Notes on nanobody design against a bacterial MIP18 family-like domain

The target here is a bacterial MIP18 family-like domain-containing protein, and the binder is a nanobody, a single antibody domain of 114 residues. The site poses a mixed chemical problem. The end of the target chain offers a greasy patch that includes a phenylalanine and a methionine, with a glycine beside them that has no side chain to grip. Nearby lies a loop rich in proline, with a tryptophan in it. Around these sit acidic residues and a lysine, and stretches of exposed backbone that can take part in hydrogen bonds. A binder has to cover the greasy parts, satisfy the polar ones, and fit both at once. Every structure and every outcome below comes from calculation; nothing was tested at the bench.

Target sequence: MSDKLPEEVIPLAESGGERQPEAKRTDGKSHVDSAPGDTTDLLKESVVAALKTVYDPEIPVNIYELGLIYNIIIDEDQNVHVDMTLTSPACPAAQELPAAARRSIEHIQEVKSAHIEIVFDPPWGPDKMSDVAKVELGFM
Starting nanobody sequence: QVQLQESGGGLVQAGGSLRLSCAASGSTSGIGAMGWYRQAPGKQREFVAISSIRYTFYAGSVKGRFTISRDNAKNTVYLQMNSLEPEDTAVYYCNVYIGRRFYWGQGTQVTVSA

Folding the sequences together gives this model.
């Protein structure tokens, strides 16, 4: 058995993906002050928004909600590095999706450069998708 | 309250074929996606194939060789496994979404001999 998944249950409370700390979405709780000096956090939000504009050509879900983005690193000079995967190594969009992702990030004014690295470990699977994507695709 | 009954596993020579099936019974109103994962000895469980009502996904390692299909009237999902390789040896687990809950079967062994 793969590590004790209970037969009846993978309750939502246990699938910790849903419990991302609501870092915040807010305008209020933090007070204005979540902005100054937090250029990297704001830029990361912009990078995520840009990636949400890029769609897989076979699956009508953006690449971020589809779970193709494994890592986003932004250095002190605002160079962006993204580890990205594909739904399979033989995906027909293997050249176009990374290029579209890079262009979407490069359009952000504060970004100095963007680099997309394609990785296949771990292999992508549908458990990488957000709940929003799962609902859109008829899983849930 | 939901029971998953897997069948179709066994021993087969490389290059051969098997067809797995998994029938869901009990409180099955609202089944969404149904699919298959597998776990080889000493490895973590990995995704194989899954089908929602409208979309189908395969792991890259099985695409072109395996075909998932469903019979919604019987709440049953199938996995046709062709061109089997020794690396396909694993316990195969059926899984289903009902609502936001994800249920697993107990697994069926597939062994592919060289």
């Amino acid at each position: 058995m793969s590590d004790k998944l209970p037969e009846e249950v993978i309750p939502l409370a246990e699938s910790g993906g849903e419990r991302q700390p609501e870092a915040k979405r807010t305008d209020g709780k933090s007070h204005v002050d979540s902005a100054p000096g937090d250029t990297t956090d704001l830029l990361k939000e912009s990078v995520v928004a840009a990636l949400k504009t890029v769609y897989d050509p076979e699956i009508p879900v953006n690449i971020y909600e589809l779970g193709l983005i494994y890592n986003i690193i932004i250095d002190e000079d605002q160079n962006v590095h993204v580890d990205m995967t594909l739904t399979s190594p033989a995906c027909p969009a293997a050249q176009e999706l990374p290029a579209a992702a890079r262009r979407s990030i490069e359009h952000i004014q504060e970004v100095k450069s963007a680099h997309i690295e394609i990785v296949f470990d771990p292999p992508w699977g549908p458990d990488k998708m957000s709940d929003v994507a799962k609902v859109e695709l008829g899983f849930m | 309250q939901v029971q998953l009954q897997e069948s179709g596993g066994g021993l087969v020579q490389a290059g051969g074929s098997l067809r797995l099936s998994c029938a869901a019974s009990g409180s099955t109103s609202g089944i969404g996606a149904m699919g298959w994962y597998r776990q080889a000895p000493g490895k973590q469980r990995e995704f194989v194939a899954i089908s929602s009502i409208r979309y189908t996904f395969y792991a890259g390692s099985v695409k072109g060789r395996f075909t998932i299909s469903r019979d919604n009237a019987k709440n049953t999902v199938y996995l046709q496994m062709n061109s089997l390789e020794p690396e396909d040896t694993a316990v195969y687990y059926c899984n289903v979404y009902i609502g936001r809950r994800f249920y697993w079967g107990q697994g069926t062994q597939v062994t592919v001999s060289a």

Residues are numbered sequentially along each chain, not by an antibody scheme. On the target, the greasy end is L137, G138, F139 and M140, and the proline-rich loop runs from P122 to P126. On the binder, CDR1 supplies A33, which rests on F139. CDR2 supplies I50, S52, R54, Y55 and F57, and CDR3 supplies Y97 and R100. The starting nanobody is the first baseline.

The first design changes S to Y at position 52, I to S at position 53 and R to Y at position 100. In the baseline, S52 hydrogen-bonds to the backbone of L137 and sits against G138 and F139, I53 only grazes G138, and R100 forms a salt bridge with D131 and covers M140. The triple edit is predicted to destabilize the complex by a large margin, so the baseline stays. The model finds no reliable placement for the new side chains. One likely factor is charge, since tyrosine cannot replace arginine's salt bridge to D131.

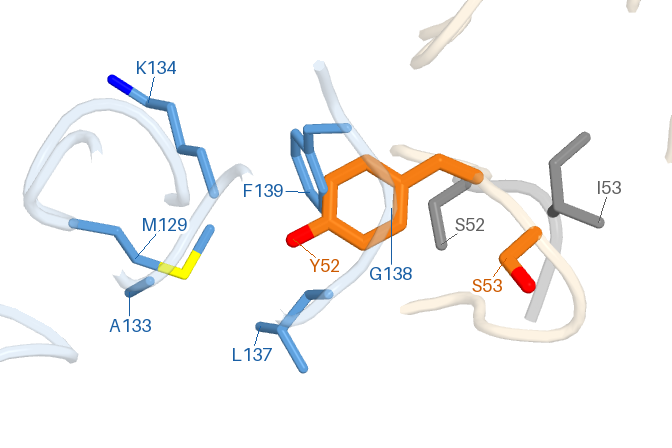
Close-up of S52Y and I53S laid onto the earlier design's pose, near L137, G138 and F139, with old side chains gray, new ones orange and target residues blue. Throughout, dashed lines are the polar contacts of just the one model drawn; some don't hold up in repeat predictions, and the text doesn't count them.

The next design changes I to T at position 50 and R to L at position 101. I50 lies against P126 and F139, while R101 has no steady contact with the target. Computed binding goes down sharply, and the baseline is kept. Neither new residue can be placed with confidence. Threonine is smaller and more polar than isoleucine, which probably suits a greasy contact less well, but the two edits are not separated.

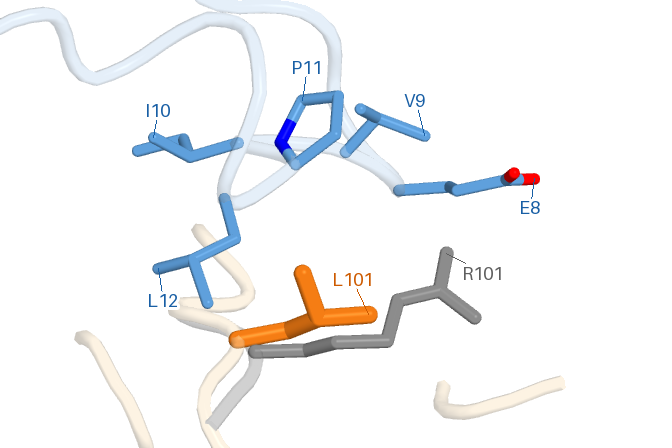
Close-up of R101L, the variant laid onto the earlier design's pose, with target residues E8 to L12 drawn.

Now a single edit, I to M at position 53, in CDR2. I53 makes only a marginal contact with G138. The design scores below the baseline, a plain predicted loss, and is not carried forward. No dependable pose emerges, so there are no new contacts to explain the result. It does show that a residue at the rim of an interface can still matter to the prediction.

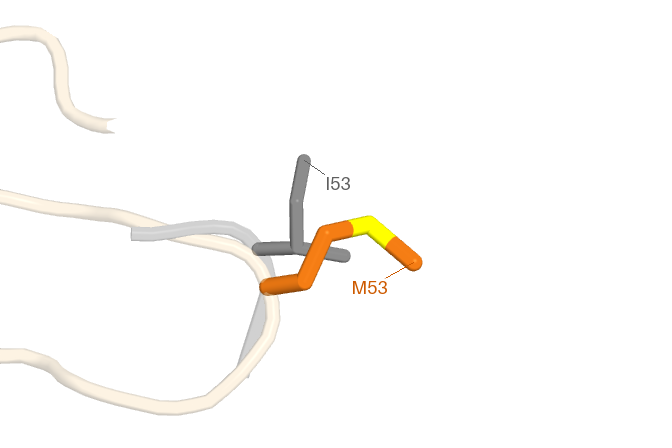
Close-up of I53M, the variant laid onto the earlier design's pose, with no target residue close enough to be drawn.

The next design pairs R to N at position 54 with Y to H at position 103. R54 hydrogen-bonds to the backbone of E136, and Y103 has no steady partner. In the prediction the design comes out level with the baseline, which is retained. N54 makes only faint contact with E136, L137 and G138, and H103 still touches nothing steadily. The hydrogen bond from R54 may therefore contribute little here.

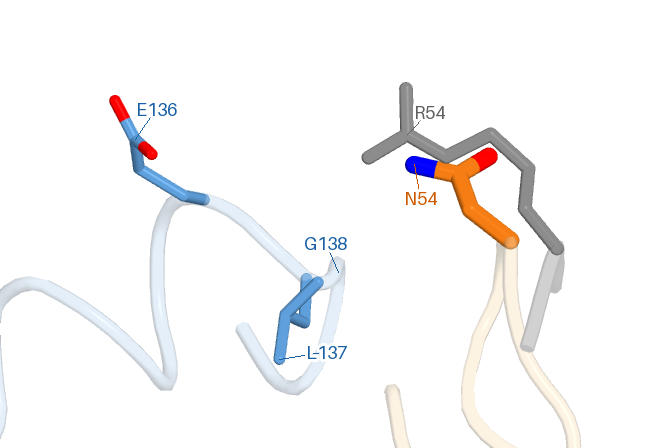
Close-up of R54N with target residues E136, L137 and G138.

Three edits follow together: A to E at position 33, F to D at position 57, and R to Q at position 100. A33 rests on F139, F57 covers I59, L137 and F139, and R100 pairs with D131 and lies on M140. The complex is predicted to be destabilized, and strongly; the baseline does not change. None of the three new side chains settles into a credible position. Two of the edits put acidic groups where the baseline makes greasy contacts, a likely part of the trouble, though no single edit can be blamed.

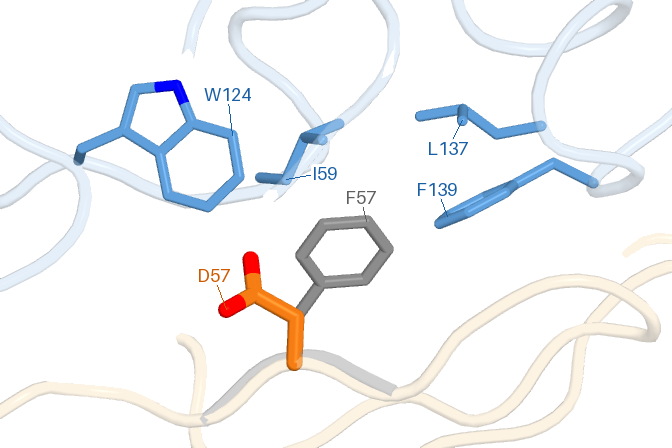
Close-up of F57D, the variant laid onto the earlier design's pose, with target residues I59, W124, L137 and F139.

The next design changes S to H at position 52, R to Y at position 54 and R to Y at position 101. S52 and R54 hydrogen-bond to the backbones of L137 and E136 respectively, and S52 also lies against G138 and F139. R101 has no steady contact. This design falls far behind in the prediction, leaving the baseline in place. The model offers no pose worth reading. Histidine is much bulkier than serine, so crowding at 52 is one possible cause among the three edits.

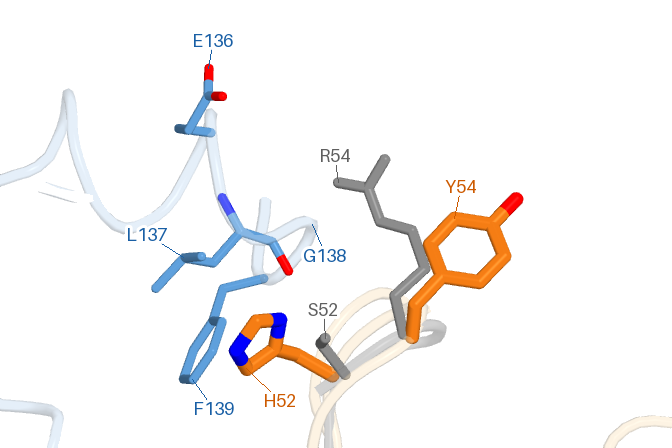
Close-up of S52H and R54Y laid onto the earlier design's pose, with target residues E136 to F139.

Position 32, in CDR1, changes from G to F, along with Y to F at position 103. G32 merely brushes G138 and F139, and Y103 is not in steady contact. Computed binding hardly moves, and the baseline stands. F32 does gain contact with F139 and M140, and R54 now hydrogen-bonds to the backbone of V135, but S52 loses its contact with G138. Extra aromatic contact does not by itself bring a predicted gain.

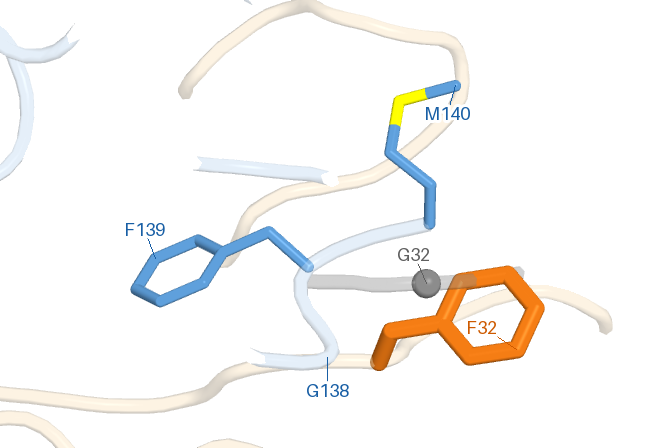
Close-up of G32F with target residues G138, F139 and M140.

The next design combines A to N at position 33, I to F at position 50 and F to Y at position 102. A33 touches F139, I50 touches P126 and F139, and F102, in CDR3, has no steady contact. The result is a large predicted loss, and the baseline holds. The new side chains have no trustworthy placement. Both A33 and I50 gain bulk beside F139, so a crowded fit is plausible, but the edits cannot be told apart.

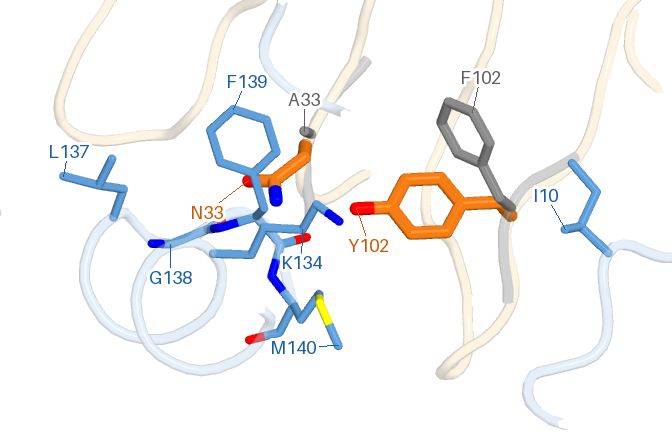
Close-up of F102Y and A33N laid onto the earlier design's pose, with target residues including K134, F139 and M140.

Three CDR2 edits come next: I to R at position 53, Y to I at position 55 and F to L at position 57. I53 barely reaches G138, Y55 lies on P60 and L137, and F57 covers I59, L137 and F139. The trio is predicted to stabilize the complex, a plain gain, and becomes the new baseline. R53 forms a backbone-to-backbone hydrogen bond with G138, I55 rests on I59 and L137, and L57 keeps only I59. R54 also gains contact with L137 and G138. Smaller greasy residues may suit 55 and 57, but the credit belongs to the set.

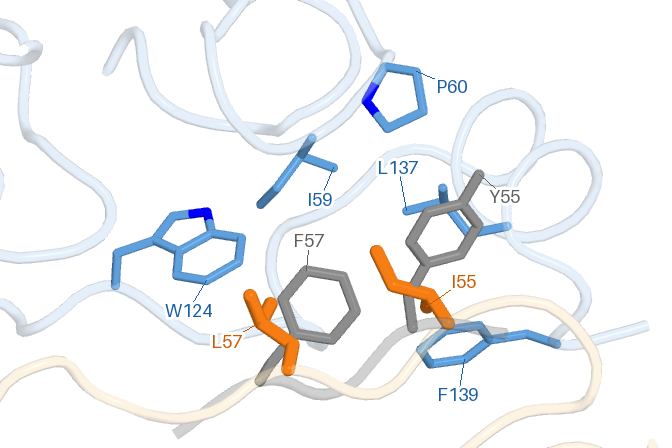
Close-up of F57L and Y55I with target residues I59, P60, W124, L137 and F139.

On this baseline, one edit is made: A to P at position 33. A33 rests on F139, as before. The design scores far below the baseline, which remains. P33 has no confident placement. Proline restricts the backbone, which may disturb the loop, and because the edit stands alone, the predicted loss belongs to it.

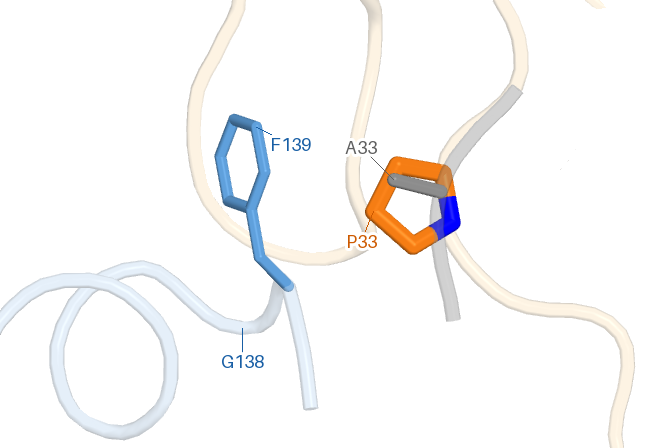
Close-up of A33P with target residues G138 and F139.

Another single edit changes R to K at position 54. R54 hydrogen-bonds to the backbone of E136 and lies against L137 and G138. The design comes out ahead in the prediction, and K54 joins the baseline. K54 keeps the contacts with L137 and G138 but not the hydrogen bond. Q44 also loses contact with P122, and R53 loses its backbone bond to G138. The positive charge is preserved, but the contacts do not explain the gain.

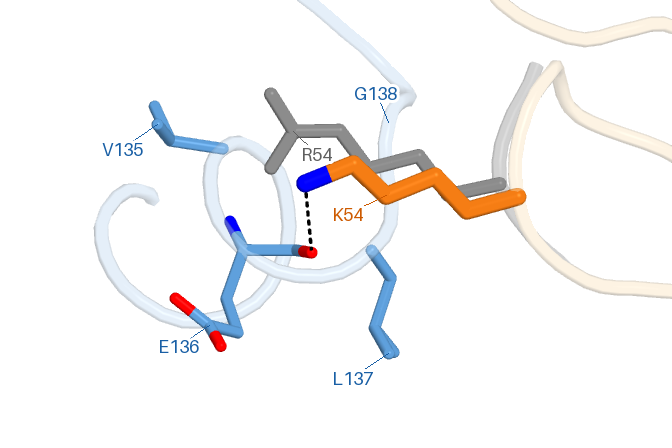
Close-up of R54K with target residues V135 to G138.

The next design changes A to H at position 33, I to V at position 55 and F to Y at position 102. A33 lies on F139, I55 on L137, and F102 now covers D127, K134 and F139. Computed binding drops a long way, so the baseline is unchanged. The binder shifts on the target. H33 keeps F139 and adds a backbone-to-backbone hydrogen bond with it, and V55 touches L137 and F139, yet Y102 only grazes M140. The lost contacts at 102 are a likely contributor.

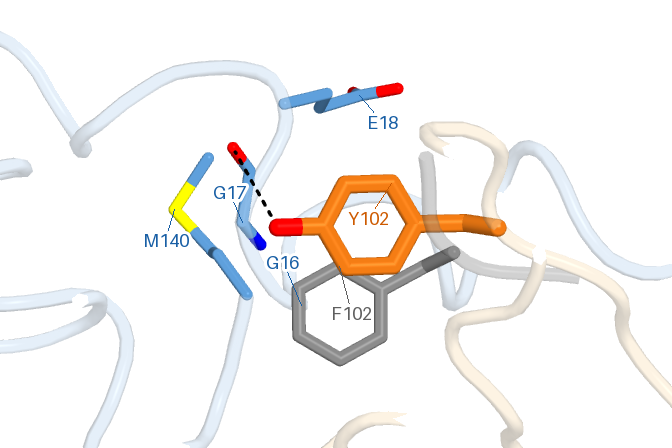
Close-up of F102Y, the old binder laid onto the new pose, with target residues G16, G17, E18 and M140.

Two CDR3 edits follow, I to A at position 98 and F to W at position 102. I98 has no steady contact, while F102 lies against D127, K134 and F139. Here the prediction favors the edited design by a plain margin, and it becomes the baseline. W102 keeps all three contacts and adds P126, and Q44 regains P122. A98 still touches nothing steadily. Tryptophan's larger aromatic surface probably helps, though the two edits are never tried apart.

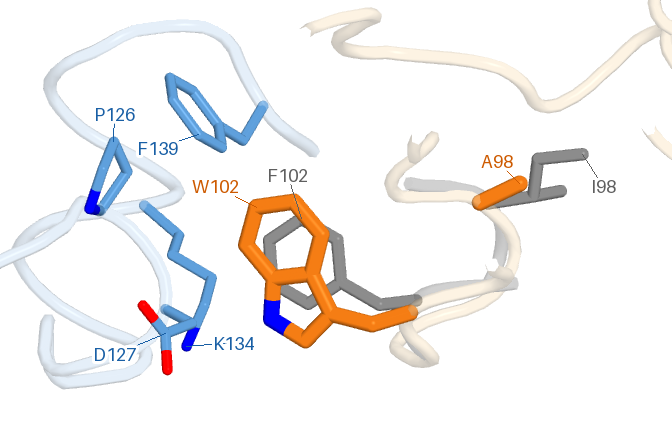
Close-up of F102W and I98A with target residues P126, D127, K134 and F139.

Position 33 then changes alone, from A to I. A33 still sits against F139. A large predicted loss follows, and alanine stays in the baseline. I33 finds no reliable placement. Isoleucine is greasy like alanine but larger, so size is the likely problem.

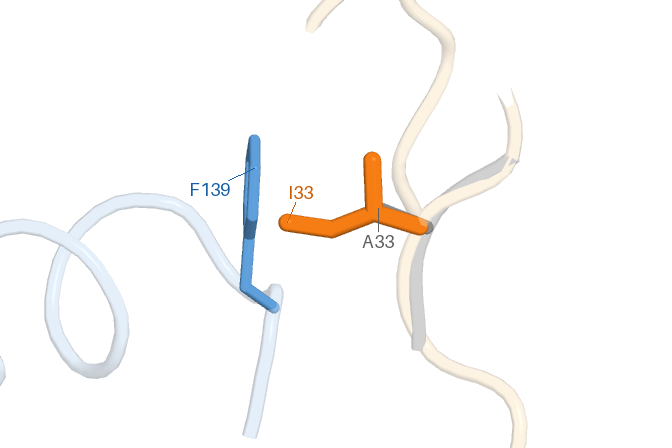
Close-up of A33I, the variant laid onto the earlier design's pose, with target residue F139.

The next design changes S to A at position 52, I to V at position 55 and Y to I at position 97. S52 hydrogen-bonds to the backbone of L137 and touches F139, I55 lies on L137, and Y97 covers K134, F139 and M140. It scores below the baseline, which carries on. The pose shifts. A52 and I97 keep only F139, V55 touches L137 and F139, and W102 loses P126. Isoleucine's smaller surface probably covers less at 97, but the loss is shared.

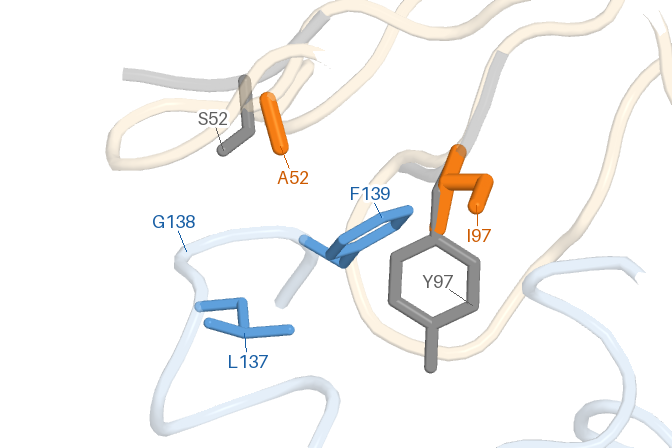
Close-up of Y97I and S52A, the old binder laid onto the new pose, with target residues L137, G138 and F139.

S to A at position 52 returns, now with G to D at position 32. G32 only skims G138 and F139, and S52 has the contacts just described. The pair is predicted to destabilize the complex, and the baseline remains. D32 lies against F139, A52 keeps F139, and K54 gains a backbone-to-backbone hydrogen bond with L137. Alanine cannot make serine's side-chain hydrogen bond, a likely cost, but D32 may matter too.

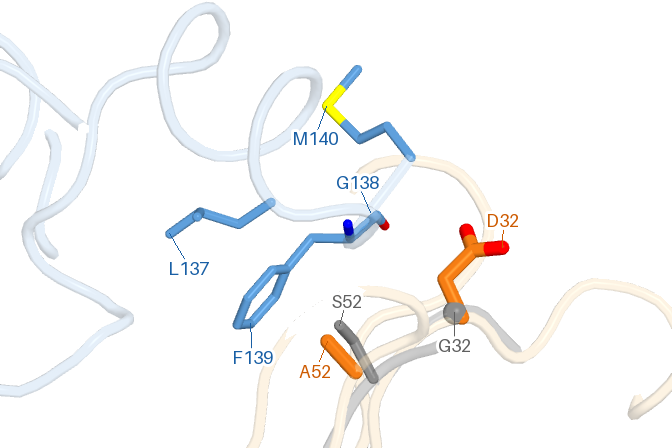
Close-up of S52A and G32D, the old binder laid onto the new pose, with target residues L137 to M140.

Next come A to S at position 33, Y to I at position 97 and W to Y at position 102. A33 touches F139, Y97 covers K134, F139 and M140, and W102 covers P126, D127, K134 and F139. Computed binding goes down, and the baseline is not replaced. S33 and I97 both keep F139, while Y102 hydrogen-bonds to K134 and touches M140. The pose shifts, and Q44 loses D121, P122 and P123. The smaller side chains at 97 and 102 probably give up useful coverage.

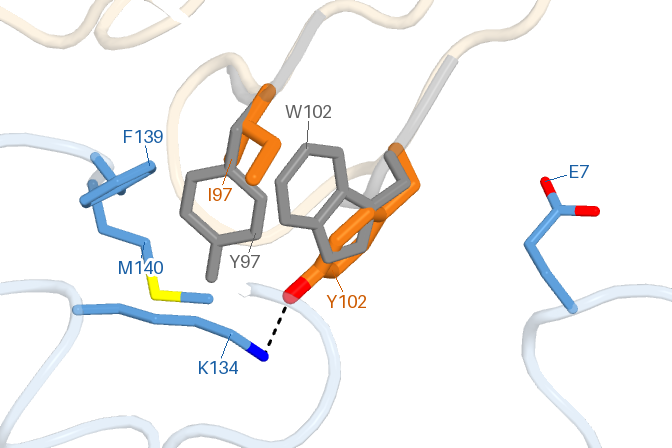
Close-up of W102Y and Y97I, the old binder laid onto the new pose, with target residues E7, K134, F139 and M140.

Another design changes S to D at position 52 and Y to Q at position 97. S52 bonds to the backbone of L137 and rests on F139, and Y97 covers K134, F139 and M140. The predicted loss is large, and the baseline is kept. Neither new residue has a credible pose. Glutamine lacks tyrosine's aromatic ring, a plausible handicap, but the acid at 52 may weigh as much.

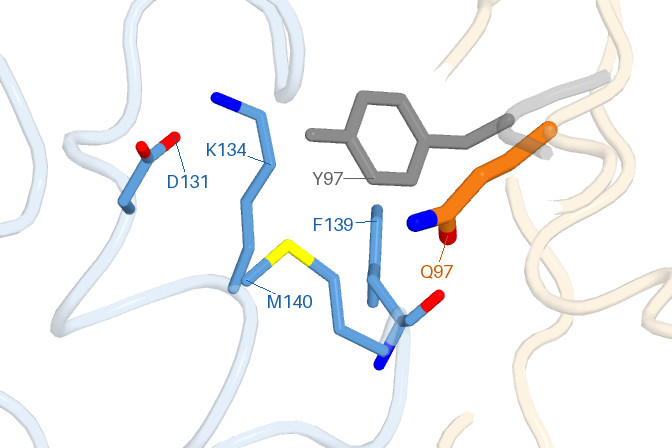
Close-up of Y97Q, the variant laid onto the earlier design's pose, with target residues D131, K134, F139 and M140.

The overall best is therefore the baseline completed by I98A and F102W, which also carries I53R, Y55I, F57L and R54K. It scores far above the starting nanobody in the prediction.

Best design sequence: QVQLQESGGGLVQAGGSLRLSCAASGSTSGIGAMGWYRQAPGKQREFVAISSRKITLYAGSVKGRFTISRDNAKNTVYLQMNSLEPEDTAVYYCNVYAGRRWYWGQGTQVTVSA

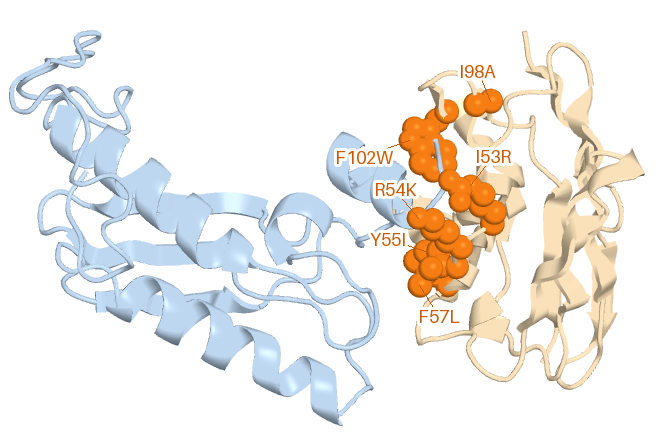
The whole final complex, with the target pale blue, the binder pale orange, and the side chains that differ from the start as orange spheres.

What does this target want from a binder? The predictions favor a small residue at 33, beside F139. Proline and isoleucine each fail there alone by a wide margin, and none of the other replacements comes out ahead, though those arrive in company. At 50, isoleucine sits well against P126 and F139; threonine and phenylalanine both appear in designs that fall far behind. Serine at 52 pairs a small size with a hydrogen bond to the backbone of L137, and every design that replaces it scores lower, always with other edits present.

In CDR2, lysine at 54 is the clearest single gain, although its contacts do not say why. Arginine at 53, isoleucine at 55 and leucine at 57 are favored as a group. In CDR3, the predictions favor broad aromatic residues: tyrosine at 97, over K134, F139 and M140, and tryptophan at 102, reaching from P126 to F139. Arginine at 100 is worth keeping, as both designs that replace it do far worse, again with other changes. The framework helps as well: Y37 bonds to D127, Q44 bonds to D121 and touches P122 and P123, and F47 covers W124, G125 and P126.

The predictions advise against bulk at 33, against acids in the greasy contacts, and against trading the aromatic residues at 97 and 102 for smaller ones. They also warn against counting contacts: F32 adds some without a gain, and K54 gains while losing some.